Biochemist: The target is a toxin from Rhodobacterales, possibly just one domain of it: MPEIKFTNAARRDLKSIFTYSTRKWGQQQAKRYADQLFVHVEKIASDAVFSKNIPSTPRDLRQSSVGRHLIIFEQTDGQILIVRVLHEAMDITRHIGQSD

The starting binder is a nanobody: QVQLVESGGGVVQTGDSLMLSCTVSGHTSSVDVMGWFRQTPRKQREFVAAIDVRIGLTIYGNSVKGRFTVSRDNAKNMVYLRMNSLKPEDTAVYFCAVSSSIRLSLFENPDLWYWGQGTQVTVSS

How does it sit?

Structural biologist: Every structure and outcome here is a model's prediction, untested by experiment. Numbering runs sequentially along each chain, rather than by an antibody scheme. The binder's CDR2 loop covers a largely hydrophobic target patch of Phe6, Leu14, Phe18 and Phe38, while CDR3 meets the target's helical residues Lys31 and Asp35. The backbone of framework Tyr60 hydrogen-bonds to target Gln27.

Biochemist: What happens when the binder takes Gly56 to Tyr, Leu57 to Glu, Leu104 to Gln and Ser105 to Leu?

Structural biologist: Gly56 grazes target Lys15, Leu57 rests on Phe18, Leu104 lies against Lys31, and both Leu104 and Ser105 hydrogen-bond to Asp35. The design ranks far lower, with no reliable placement. Swapping two contacting leucines for polar residues may cost hydrophobic packing, though no single change can be blamed.

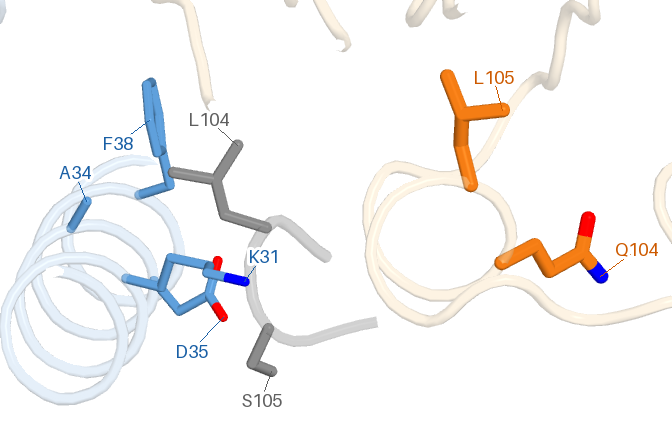
Leu104 to Gln and Ser105 to Leu, overlaid on the earlier pose near target Lys31 and Asp35, with old side chains gray, new ones orange and target residues blue. The close-ups each come from a single predicted structure, whose polar contacts are dashed; a bond that most other predictions lack is treated as absent in the text.

Biochemist: And Arg54 to Ile, Leu57 to Met, Ile59 to Leu and Ser105 to Gly?

Structural biologist: Arg54 leans on target Phe38, Leu57 and Ile59 share Phe18, Ile59 also reaches Lys31, and Ser105 bonds to Asp35. Predicted binding is reduced, and the pose becomes uncertain. Glycine lacks serine's hydroxyl, which may matter, as may the reshaped CDR2 side chains.

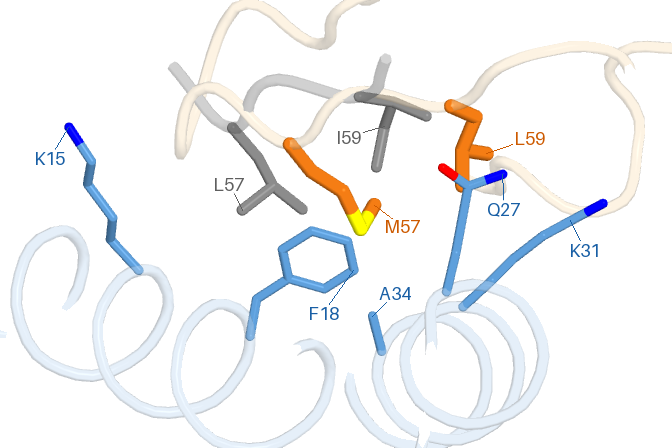
Ile59 to Leu and Leu57 to Met near target Lys15, Phe18 and Lys31.

Biochemist: What about Phe107 to Ile alone?

Structural biologist: This CDR3 phenylalanine has no lasting contact with the target. The change is predicted to be helpful, and the design becomes the current lead. Ile107 just brushes target Lys31, which hardly explains the gain; perhaps the smaller side chain lets the loop settle.

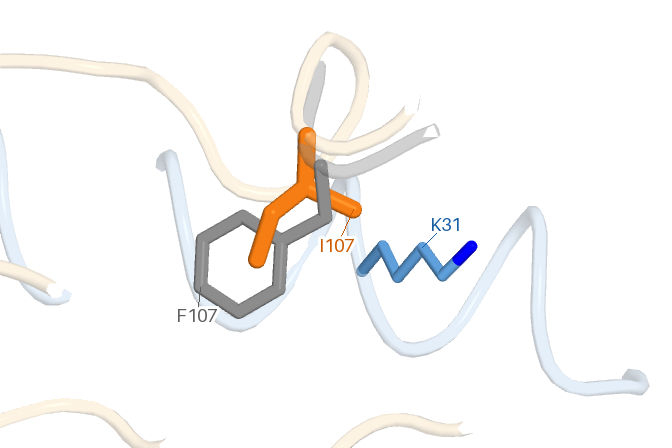
Phe107 to Ile beside target Lys31.

Biochemist: Suppose that lead takes Leu57 to Phe, Ile59 to Phe, Leu104 to Pro and Glu108 to Asp.

Structural biologist: The first two touch target Phe18, Leu104's backbone bonds to Asp35, and Glu108 forms a salt bridge with Lys31. This ranks much lower, without a trustworthy pose. Two rings might crowd Phe18, proline has no backbone NH to donate, and aspartate has less reach than glutamate.

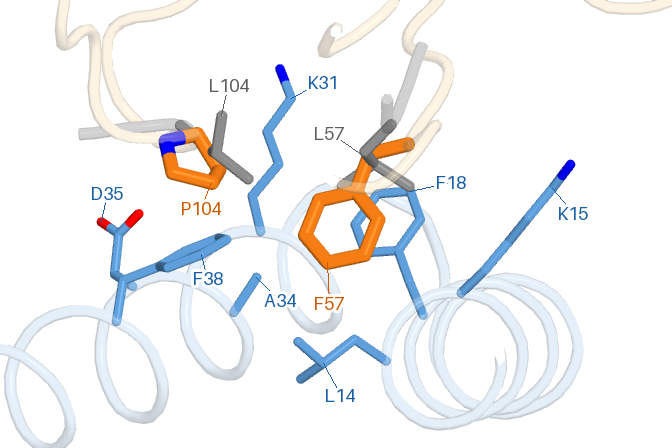
Leu104 to Pro and Leu57 to Phe near target Phe18, Lys31 and Asp35.

Biochemist: How does Leu104 to Asn fare by itself?

Structural biologist: Leu104 lays its side chain against target Lys31 while its backbone bonds to Asp35. The change is predicted to be very harmful, leaving the binder's position unresolved. Asparagine could still make a backbone bond, so the likely loss is leucine's nonpolar fit against the lysine's hydrocarbon stem.

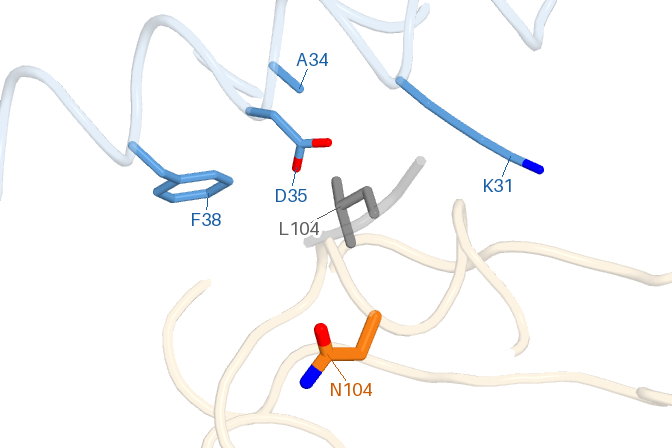
Leu104 to Asn, overlaid on the earlier pose, with target Lys31, Ala34, Asp35 and Phe38.

Biochemist: And Ile55 to Thr?

Structural biologist: Ile55 nestles among target Phe6, Arg11, Leu14 and Phe38, with a backbone hydrogen bond to Lys15. Predicted binding is sharply reduced, and no dependable pose emerges. Threonine keeps the branching but is smaller and polar, so it probably fills this greasy pocket poorly.

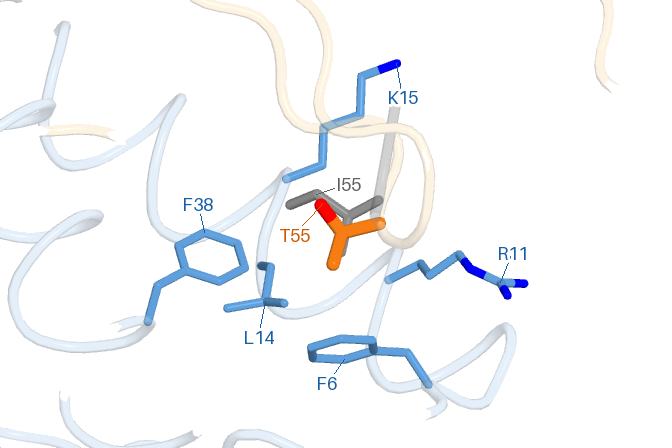
Ile55 to Thr among target Phe6, Arg11, Leu14 and Phe38.

Biochemist: What do Asp32 to Lys and Ser105 to Thr do?

Structural biologist: The binder's Asp32, in CDR1, makes no steady contact, while Ser105 bonds to target Asp35 through backbone and side chain. The pair ranks higher and is carried forward. Thr105 keeps both bonds and adds contact with target Lys31 and Arg32, plausibly through its extra methyl. The binder's Lys32 still lacks a partner, but its reversed charge could contribute too.

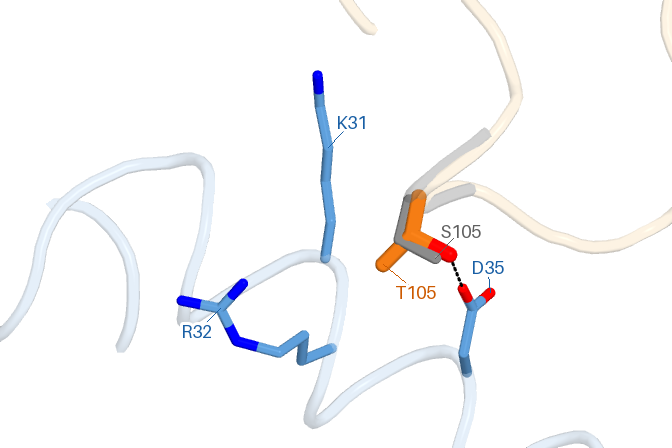
Ser105 to Thr with target Lys31, Arg32 and Asp35.

Biochemist: Take Gly56 to Gln, Leu57 to Phe, Ile102 to Leu and Leu104 to Ala.

Structural biologist: In the current lead, Gly56 skims target Lys15, Leu57 touches Lys15 and Phe18, Ile102 has no steady partner, and Leu104 meets Lys31 and Asp35. The design ranks far lower and cannot be placed with confidence. Alanine removes most of Leu104's packing surface, a likely contributor given the asparagine result.

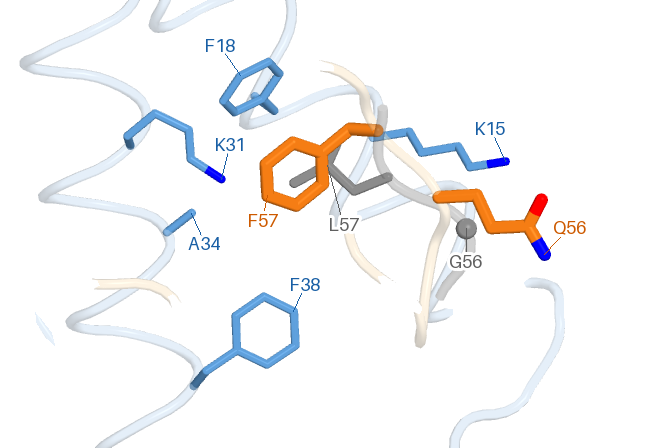
Leu57 to Phe and Gly56 to Gln near target Lys15 and Phe18.

Biochemist: How about Ile55 to Lys with Thr58 to Ile?

Structural biologist: Ile55 occupies the target's hydrophobic pocket, whereas Thr58 only grazes Phe18. Together the changes are predicted to be strongly harmful, and the pose is unclear. I suspect the lysine, which would bring positive charge among nonpolar groups and next to target Arg11.

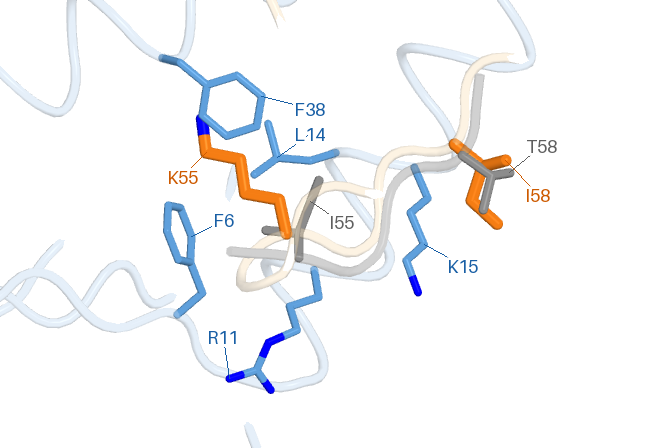
Ile55 to Lys and Thr58 to Ile, overlaid on the earlier pose, near target Phe6, Arg11, Leu14 and Phe38.

Biochemist: And Gly56 to Ala with Ile59 to Arg?

Structural biologist: Gly56 lies lightly against target Lys15, and Ile59 sits on Phe18. Predicted binding is greatly reduced, with no convincing arrangement. Arginine replaces a compact hydrophobic contact with positive charge near target Lys31, a possible cause, although the alanine is not tested separately.

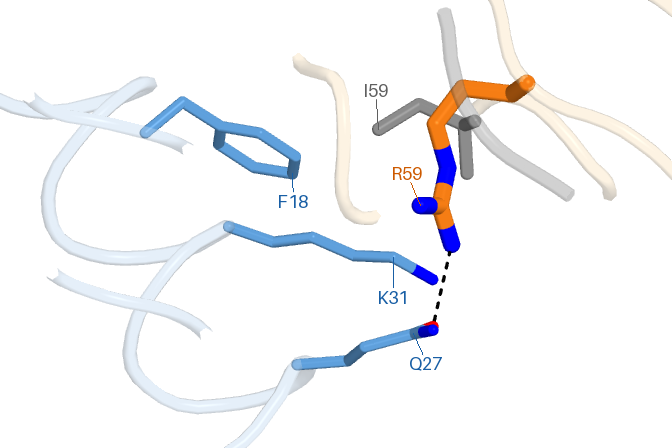
Ile59 to Arg with target Phe18, Gln27 and Lys31.

Biochemist: What comes of Asp52 to Glu, Gly56 to Asp, Thr58 to Pro and Thr105 to Gln?

Structural biologist: Asp52 has no stable contact, Gly56 and Thr58 skim target Lys15 and Phe18 respectively, and Thr105 engages Lys31, Arg32 and Asp35. Predicted binding is improved, making this the current lead. The longer Glu52 reaches target Phe38, and the unchanged Arg54 gains a salt bridge with target Glu42. Asp56, Pro58 and Gln105 keep their predecessors' contacts. Aspartate may complement Lys15 and proline may stiffen CDR2, but the credit cannot be divided.

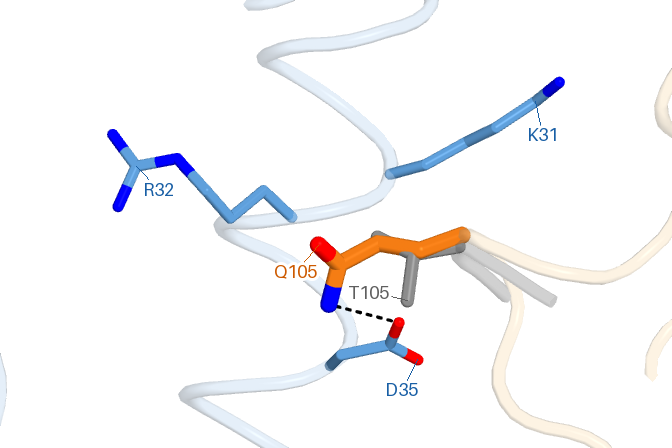
Thr105 to Gln with target Lys31, Arg32 and Asp35.

Biochemist: From there, consider Ile55 to Pro, Leu57 to Lys, Arg103 to Lys and Ile107 to Val.

Structural biologist: Ile55 fills its pocket, Leu57 covers target Lys15 and Phe18, Arg103 touches Asp35 and pairs with Glu42, and Ile107 brushes Lys31. This design ranks much lower and has no well-defined pose. Proline probably fits the pocket badly, and Lys57 could repel target Lys15.

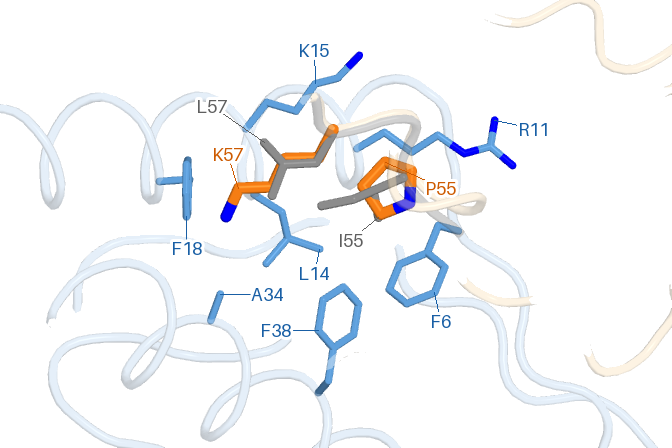
Ile55 to Pro and Leu57 to Lys, overlaid on the earlier pose, near target Phe6, Leu14, Lys15 and Phe18.

Biochemist: What does Ile102 to Pro do?

Structural biologist: Ile102 holds no steady contact with the target. Predicted binding is essentially unchanged, so the current lead stays. Pro102 makes only glancing contact with target Asp35, suggesting that this side chain contributes little.

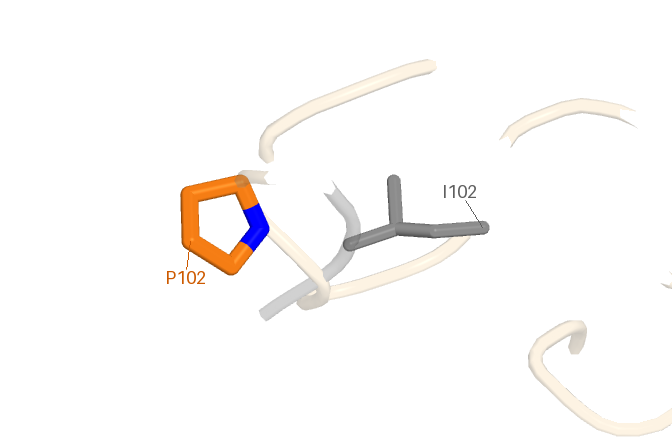
Ile102 to Pro, with no target residue close enough to draw.

Biochemist: And Asp111 to Glu?

Structural biologist: Asp111, in CDR3, also lacks a regular target partner. The change is predicted to be harmless, with no real gain, and is not kept. Glu111 retains the charge and still makes no lasting contact, which probably explains the indifference.

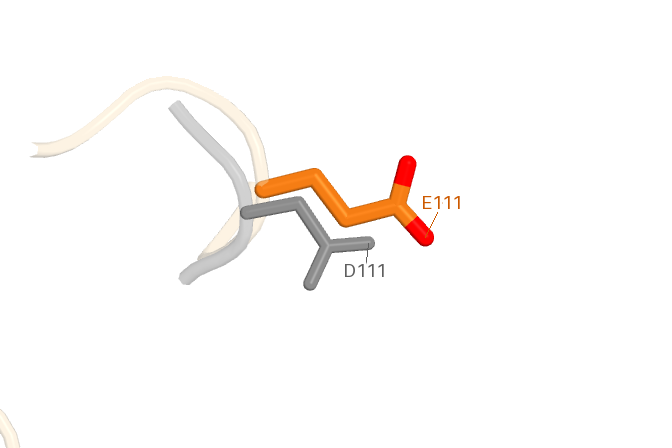
Asp111 to Glu, with no target residue near enough to show.

Biochemist: How do Ser101 to Asp and Gln105 to Thr compare?

Structural biologist: Ser101 has no consistent contact, while Gln105 lies against target Lys31 and Arg32 and bonds to Asp35. The design ranks about level, and the current lead remains. Asp101 finds no partner, and Thr105 reproduces glutamine's contacts, so either polar residue seems to serve at 105.

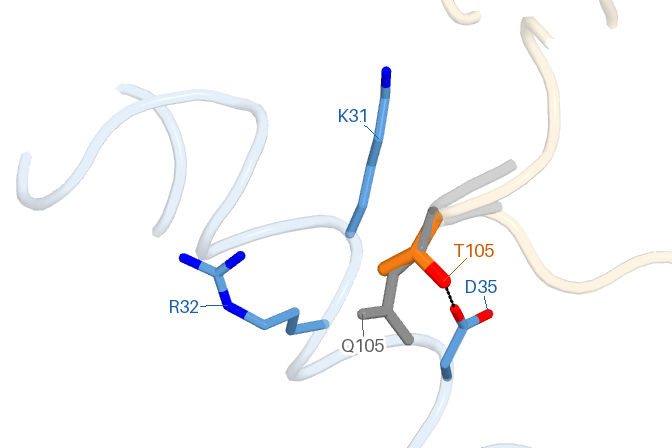
Gln105 to Thr with target Lys31, Arg32 and Asp35.

Biochemist: What about Glu52 to Gly, Ile55 to Tyr, Leu57 to Phe and Glu108 to Arg?

Structural biologist: Glu52 and Ile55 both touch target Phe38, Leu57 meets Lys15 and Phe18, and Glu108 pairs with Lys31. Predicted binding is heavily reduced, and the placement is unreliable. Tyrosine may overfill Ile55's pocket, while Arg108 would face a like charge.

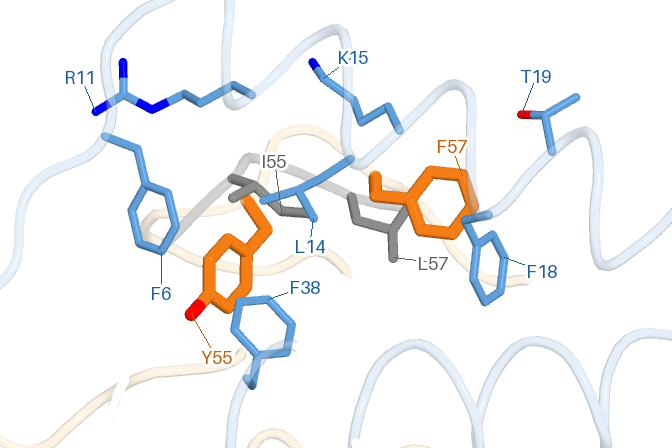
Ile55 to Tyr and Leu57 to Phe, overlaid on the earlier pose, near target Phe6, Leu14, Phe18 and Phe38.

Biochemist: Which design is best overall?

Structural biologist: The one carrying Asp32 to Lys, Asp52 to Glu, Gly56 to Asp, Thr58 to Pro, Ser105 to Gln and Phe107 to Ile. It ranks far higher than the start, with a confidently predicted interface: QVQLVESGGGVVQTGDSLMLSCTVSGHTSSVKVMGWFRQTPRKQREFVAAIEVRIDLPIYGNSVKGRFTVSRDNAKNMVYLRMNSLKPEDTAVYFCAVSSSIRLQLIENPDLWYWGQGTQVTVSS

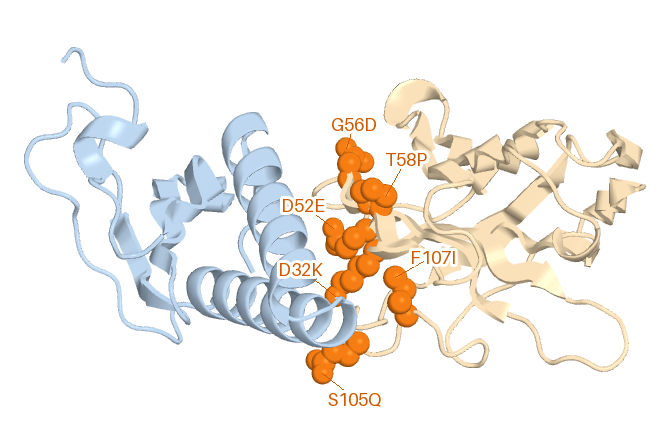
The whole final complex, with the target pale blue, the binder pale orange and side chains that differ from the start as orange spheres.

Biochemist: So what does this target want from a binder?

Structural biologist: The predictions favor isoleucine at binder position 55, in the pocket of target Phe6, Arg11, Leu14 and Phe38, and leucine at 104, against Lys31 and Asp35. Single changes support both. They also favor aliphatic Leu57 and Ile59 on target Phe18, though that evidence comes from combined changes.

Around this core, the favored binder has threonine or glutamine at 105 bonding to target Asp35, Glu108 pairing with Lys31, Arg54 and Arg103 pairing with Glu42, and Glu52 reaching Phe38. Isoleucine is preferred over phenylalanine at 107, while 101, 102 and 111 tolerate the changes tried. The predictions argue against polar replacements at 55 and 104 and, less certainly, against rings or charges at 57 and 59, proline at 55 or 104, and reversing the charge at 108.